# Fitting a nanobody to a PRC-barrel domain

How does a binder grip a surface made largely of β-strands? The site on this archaeal PRC-barrel domain-containing protein offers greasy side chains to bury, alongside backbone groups that need well-aligned hydrogen-bond partners. Our binder, a nanobody, has to accommodate both. Every complex here is a model, and every binding outcome is a prediction drawn from it, with nothing measured.

The target sequence: MVLELNVTERKDVITKDGKKIGTLIGANVDTKTWTVLTLVVEVFKEVIEDLKIKKSVLKAPKITLKTDIVSVVGDVVQLSVDIKELKDYI

The starting nanobody: QVQLVESGGGLVQAGGSLRLSCAASRSVLSKLVVGWYRQAPGKQRELVADIGTGGSTRYADSVKGRFTIARDNAKNTAYLQMNSLKPEDTAVYYCNAGLDGRLFLSLWGQGTQVTVSS

The predicted pose of the binder on its target:
Amino acid sequence: MVLELNVTERKDVITKDGKKIGTLIGANVDTKTWTVLTLVVEVFKEVIEDLKIKKSVLKAPKITLKTDIVSVVGDVVQLSVDIKELKDYI
Amino acid sequence: QVQLVESGGGLVQAGGSLRLSCAASRSVLSKLVVGWYRQAPGKQRELVADIGTGGSTRYADSVKGRFTIARDNAKNTAYLQMNSLKPEDTAVYYCNAGLDGRLFLSLWGQGTQVTVSS
């Protein structure tokens, strides 16, 4: 079973090439291993359009990102890939 | 999606007692740190008490000796027994269940109002 957990404070999510793509809003955790499988990110509309991601009808769309591209979690979430590579990890 | 549902709030006179309950919609609570937080209007949400997966407890100084947190993993429920209530305890009380007792990754309930009259 996968458990979606939410963050208390949203953190900006920034690509290796310095692009702010949105904010971290949560994570999906595997309840058998209790490991984080993916991060849930609310992505800015302009980024969705640039990456040609399917939009949500009622609010800024959410994407899930594989954790292997997370470099650092601090005041921001720093990714280890450039924005042009991001689609490969959704 | 797992939901946390608080119950047991209400209006009580100073010196009285209430017991809050936090029930999870799935059997996951035994693996999470469960905490109670409270927030009065216009104030920051503050920790009241939490209880770890191993049963260790923490309490805010303002509630020590008056409040007791407990969990019943078989019922997938946590409790906050509130005794000797004071008007300053008036707040919305929220259940939180998260990893390692930190608020980084967790679930929040919708809250239950506790009002303590003089």

Numbering runs sequentially along each chain, without an antibody numbering scheme. At the outset, the nanobody's Q1 hydrogen-bonds to the backbone of target E4 and its V2 rests on target L3, while its CDR1 and CDR3 loops make the other contacts. Each variant is compared with the template, the best design so far. Substitutions are always in the nanobody.

## CDR1 and CDR3 along the target's first strand

In CDR1, V28 only grazes target M1 and W34. How would V28->S change the interaction? It is predicted to weaken it, and the variant finds no reliable binding pose. Even lightly engaged, valine may help shape the loop or shelter the tryptophan in a way that a small polar serine cannot.

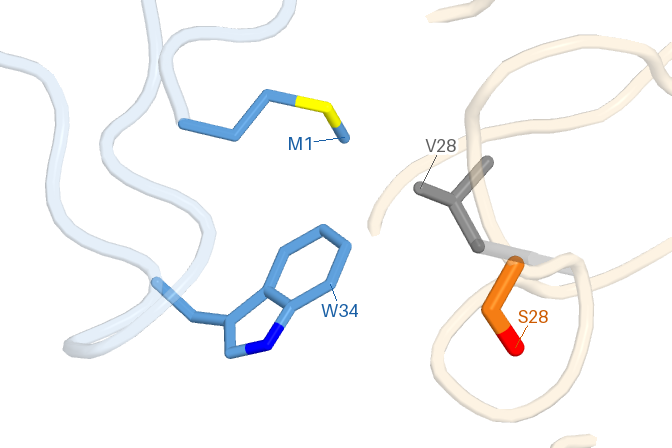
V28->S laid onto the template's pose near target M1 and W34, with the old side chain gray, the new one orange and target residues blue. In every panel, a dashed line is a polar contact in that particular model; the text counts only contacts that most of the models share.

In CDR3, L99 lies against target L5, V29 and W34, L105 covers target L5, V7, G26 and A27, and S106 pairs backbone to backbone with target N6. If L99->I + L105->N + S106->V were built, would it beat the template? Probably not; it is expected to fall short. Its placement becomes uncertain. A polar amide on a hydrophobic patch is a plausible cause, but the substitutions cannot be judged separately.

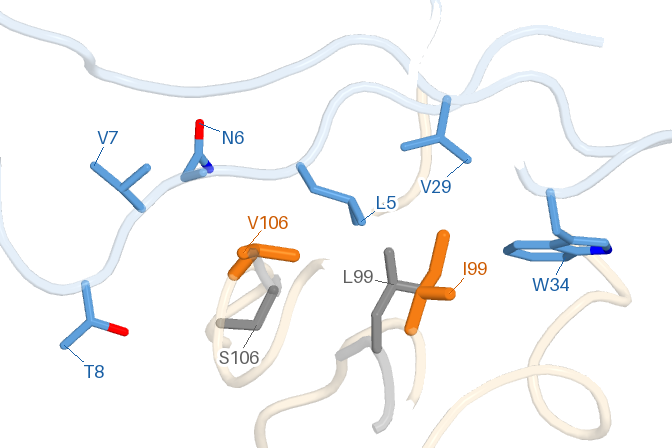
L99->I and S106->V laid onto the template's pose beside target L5, N6, V29 and W34.

R26, in CDR1, leans on target M1. Is R26->M predicted to be the better binder? No, the two come out comparable. Methionine keeps the same contact, suggesting that arginine's hydrocarbon stem matters more here than its charge.

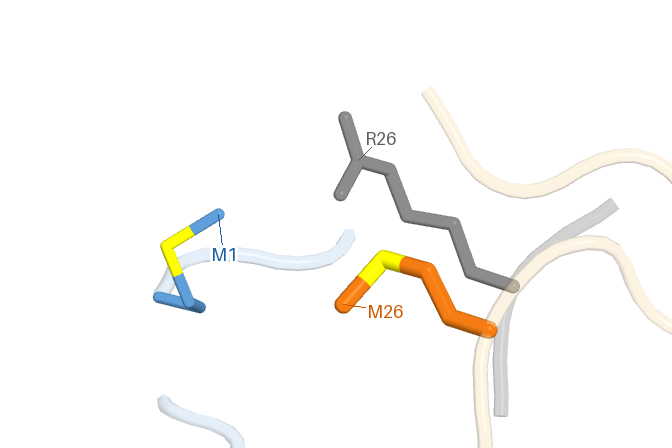
R26->M beside target M1.

Besides R26 on target M1 and S106 on target N6, the template has CDR3's L107 against target L5. Suppose we can afford only variants that improve binding: does R26->L + S106->N + L107->N qualify? It doesn't; predicted binding drops sharply. No convincing complex emerges. Losing leucine's greasy contact could contribute, though any of the substitutions might be responsible.

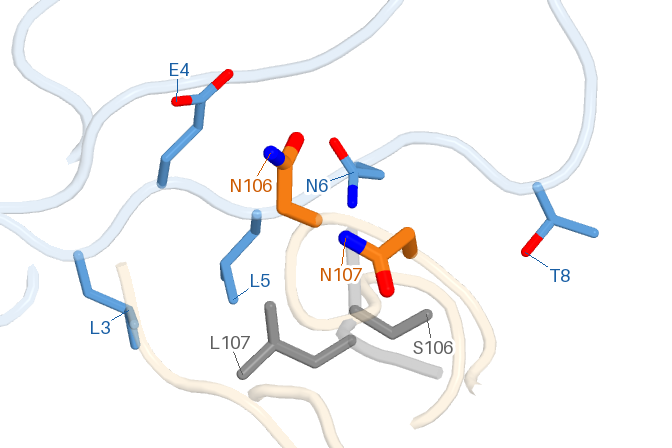
S106->N and L107->N laid onto the template's pose along target L3, E4, L5, N6 and T8.

S106 bonds to target N6 through its backbone. What is the verdict on S106->G: tighter, looser or the same? Looser, by prediction, with no settled pose. Glycine has the same backbone bonding groups, but its flexibility probably makes an extended strand costlier to hold in place.

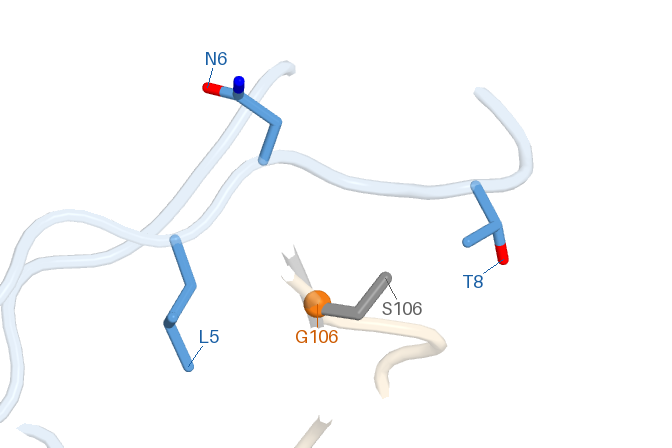
S106->G near target L5, N6 and T8.

T53 in CDR2 and G101 in CDR3 have no lasting contact with the target, whereas S106 has its bond to target N6. What would T53->R + G101->L + S106->R do to the interaction? It is expected to weaken it greatly. The model cannot place this variant with confidence. Residues away from the target can still govern loop shape, especially glycines, so we cannot simply blame position 106.

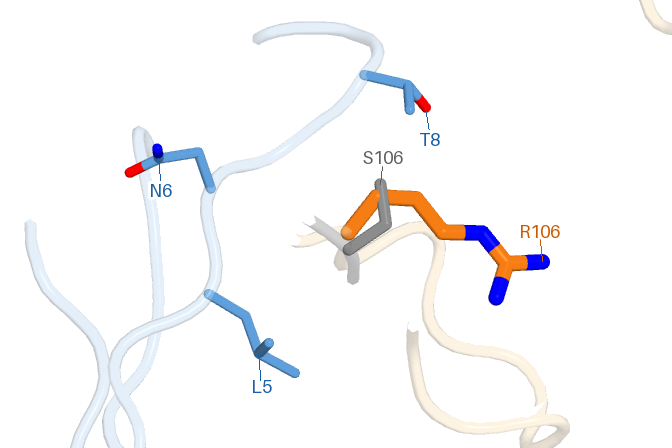
S106->R near target L5, N6 and T8.

## CDR3 and the stretch around target V7

F104, in CDR3, just brushes target N6, V7 and T8. Would F104->M, once made, outdo the template? Most likely, yes, and by a large predicted margin. M104 packs against target T8 and hydrogen-bonds to it through its own backbone, including a backbone-to-backbone pairing. Removing the bulky ring may let the two strands draw together. This variant becomes the template.

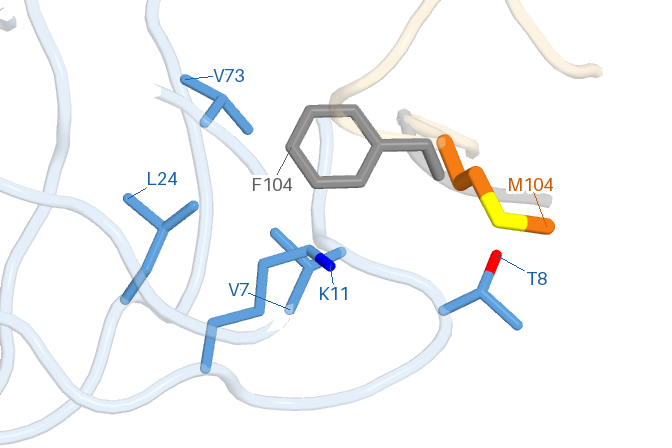
F104->M among target V7, T8, K11, L24 and V73.

Next door, L105 sits on target L5, V7, G26 and A27. Does L105->P give the better predicted binder? No, a far worse one, lacking any dependable pose. Proline has neither leucine's reach nor a backbone NH, so it probably spoils both the packing and the strand geometry.

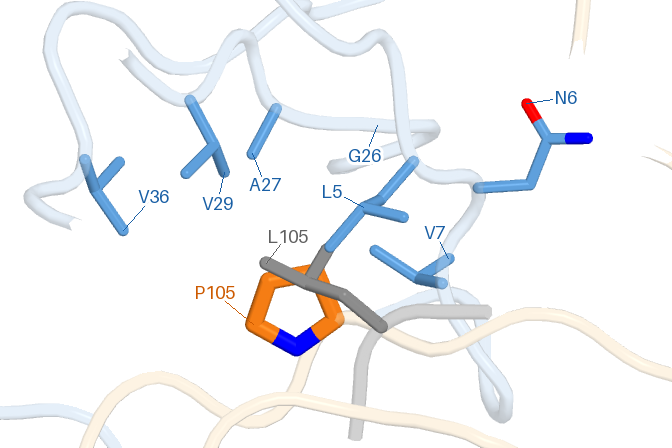
L105->P facing target L5, N6, V7, G26, A27, V29 and V36.

S106 still pairs with the backbone of target N6. On a budget reserved for improvements, does S106->E make the cut? It does; predicted binding goes up. E106 keeps the pairing and adds packing on target T8. Elsewhere, the nanobody's L103 gains contact with target L24, while its L105 loses target G26. No salt bridge appears, so the benefit may come from a longer, flexible side chain lying along the strand. The template now carries F104->M + S106->E.

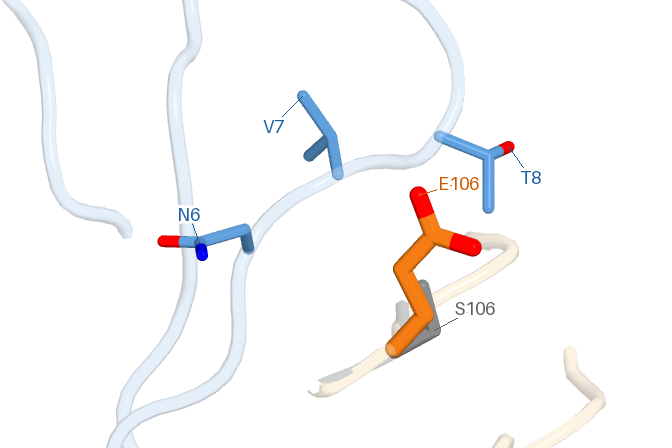
S106->E alongside target N6, V7 and T8.

## The hydrophobic face around target L5 and W34

CDR1's L32 touches target W34, L99 meets target L5, V29 and W34, and L105 covers target L5, V7 and A27. Is L32->N + L99->I + L105->D tighter, looser or the same? Much looser, the prediction says, and no trustworthy pose remains. Burying aspartate's charge on a greasy patch should be costly, although asparagine at 32 could share the blame.

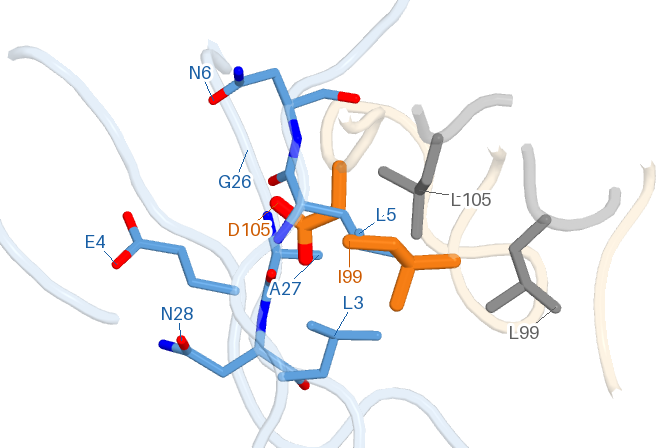
L105->D and L99->I laid onto the template's pose near target L3 to N6 and G26 to N28.

K31 and L32 of CDR1 both rest on target W34, and CDR3's L103 contacts target L24 and V73. How would K31->N + L32->M + L103->I alter binding? It is predicted to strengthen it. N31 adds a hydrogen bond to W34, M32 keeps W34 and reaches target L5, and I103 extends its packing to target L39. Each could help, but none is tested alone. All three join the template.

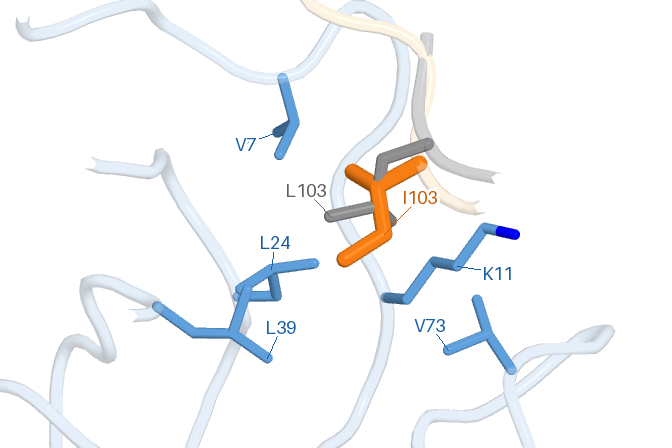
L103->I among target V7, K11, L24, L39 and V73.

V28 now packs against target W34, while in CDR3, R102 skims target V70 through V73 and L107 hardly meets target L5. If we built V28->S + R102->I + L107->W, would it surpass the template? Probably not; it is predicted to fall far short. The binding pose becomes doubtful. V28->S was unfavorable alone in the starting design and may be again, while tryptophan could crowd the strand.

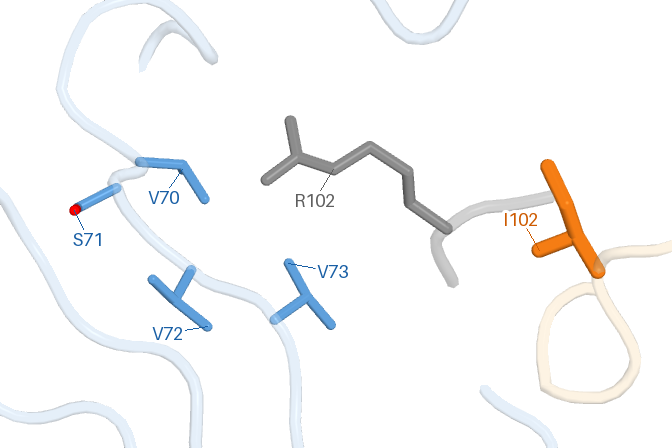
R102->I laid onto the template's pose beside target V70, S71, V72 and V73.

## The contacts at target T8

M104 packs on target T8 and pairs with its backbone. Is M104->V predicted to bind better? No, about equally. Valine preserves both interactions, and the nanobody's V28 picks up target L3. Methionine itself therefore seems dispensable, provided the side chain lets the backbones meet.

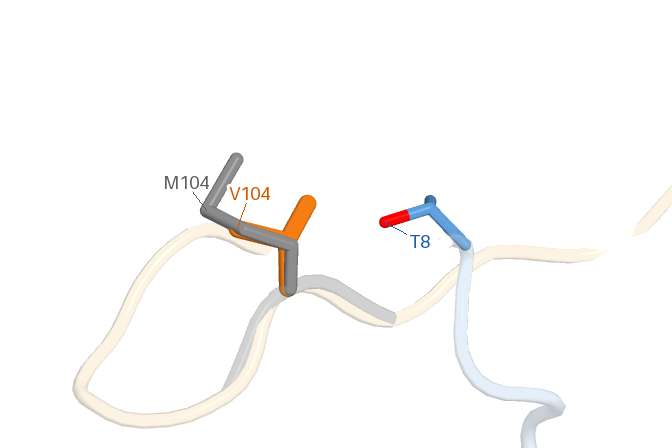
M104->V beside target T8.

E106 pairs with target N6 and lies on target T8. If only gains are worth paying for, does E106->F qualify? It doesn't; computed binding falls steeply. F106 loses the backbone pairing and scarcely reaches T8, and the nanobody shifts. Its Q1 trades a hydrogen bond with target E4 for one with N6, V2 meets target L5, and R102 bonds to the backbone of target T67. Meanwhile R26 leaves target M1 and M32 leaves target L5. The rigid ring probably fits poorly in the original alignment.

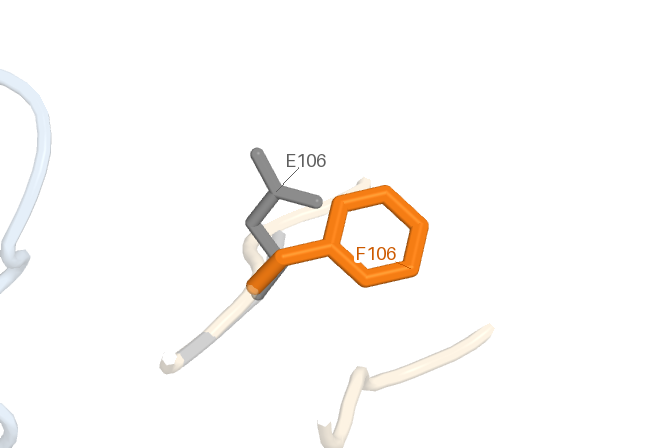
E106->F with the template laid onto the new pose, where no target residue is close enough to be drawn.

## Target W34 and the rim of the site

L99 nestles against target L5, V29 and W34. What do we say to L99->I by itself: tighter, looser or the same? The same, as modelled. Isoleucine keeps all these partners. That suggests the other substitutions caused the losses in the earlier combinations containing it, though the template has since changed.

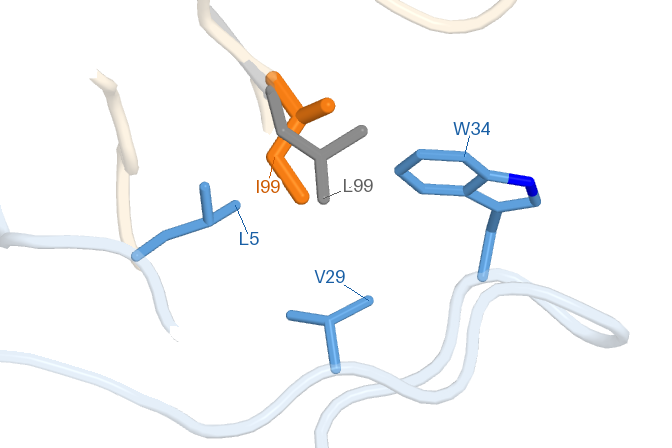
L99->I against target L5, V29 and W34.

Starting again from L99 on that patch, how would L99->F change the interaction? It likely wouldn't; predicted binding is about level. The ring contacts the same target residues, and the nanobody's V28 gains target L3. This spot seems to accept several hydrophobic shapes without rewarding extra bulk.

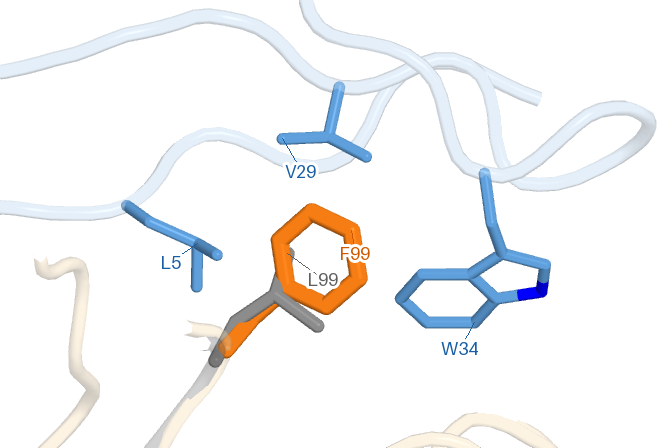
L99->F against target L5, V29 and W34.

V28 rests against target W34. Assuming V28->N were made, would it beat the template? Probably not; the prediction puts it far behind. N28 keeps only a glancing contact with W34, and the pose moves. The nanobody loses the hydrogen bonds from Q1 to target E4 and from N31 to target W34, along with R26's packing on target M1. Together with the serine result, this suggests that a nonpolar residue at 28 steadies this end of the interface.

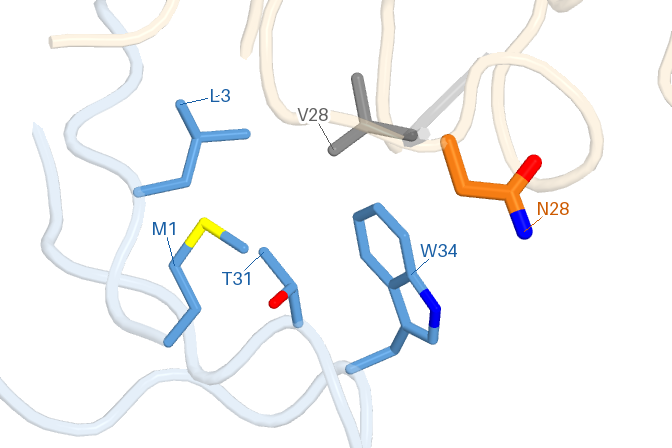
V28->N near target M1, L3, T31 and W34.

R102 lightly touches target V70, S71, V72 and V73. Is R102->V the better predicted binder? No, it is comparable. V102 packs on target V73, and the nanobody's V28 reaches target L3. The contacts don't explain why this added packing brings no gain.

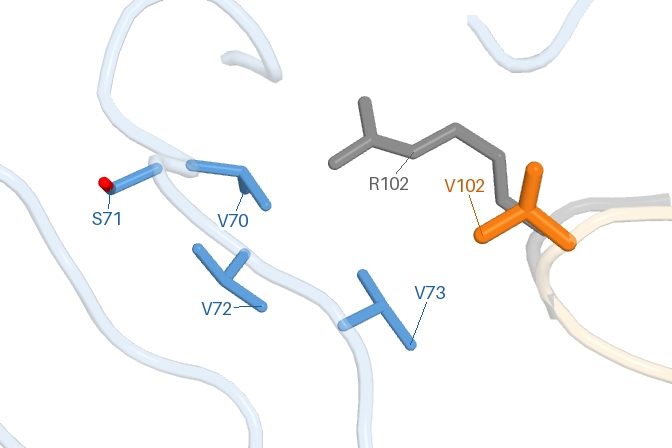
R102->V beside target V70, S71, V72 and V73.

## What this target asks of a binder

The best design carries K31->N + L32->M + L103->I + F104->M + S106->E. It has a confidently modelled interface and is predicted to bind far better than the starting nanobody.

Its sequence: QVQLVESGGGLVQAGGSLRLSCAASRSVLSNMVVGWYRQAPGKQRELVADIGTGGSTRYADSVKGRFTIARDNAKNTAYLQMNSLKPEDTAVYYCNAGLDGRIMLELWGQGTQVTVSS

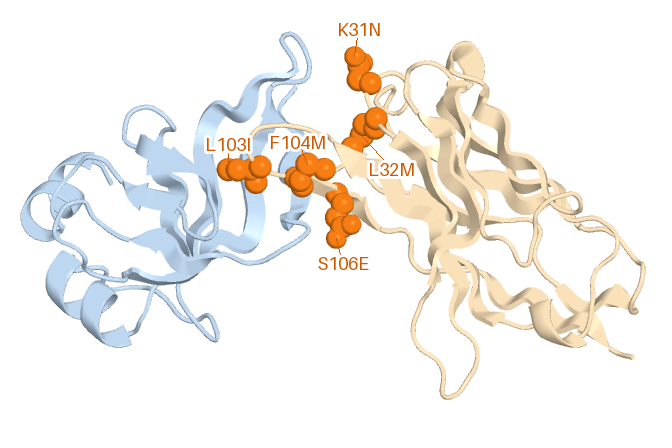
The final complex, with the target pale blue, the nanobody pale orange and the side chains that differ from the start as orange spheres.

The predictions favor a CDR3 whose backbone pairs with target T8 and N6 through nanobody positions 104 and 106. Methionine or valine suits 104, and glutamate does best of those tried at 106. Between them, leucine at 105 covers target L5, V7 and A27, while isoleucine at 103 reaches target L24, L39 and V73.

Around target W34, they favor hydrophobic cover: valine at nanobody position 28, methionine at 32, and leucine, isoleucine or phenylalanine at 99, with asparagine at 31 supplying a hydrogen bond. The support for N31, M32 and I103 applies only to the group. Positions 26 and 102 appear more forgiving.

The predictions argue against serine or asparagine at 28, phenylalanine at 104 or 106, glycine at 106 and proline at 105. Polar or charged residues at 105 also look unfavorable, although that evidence comes only from combined substitutions.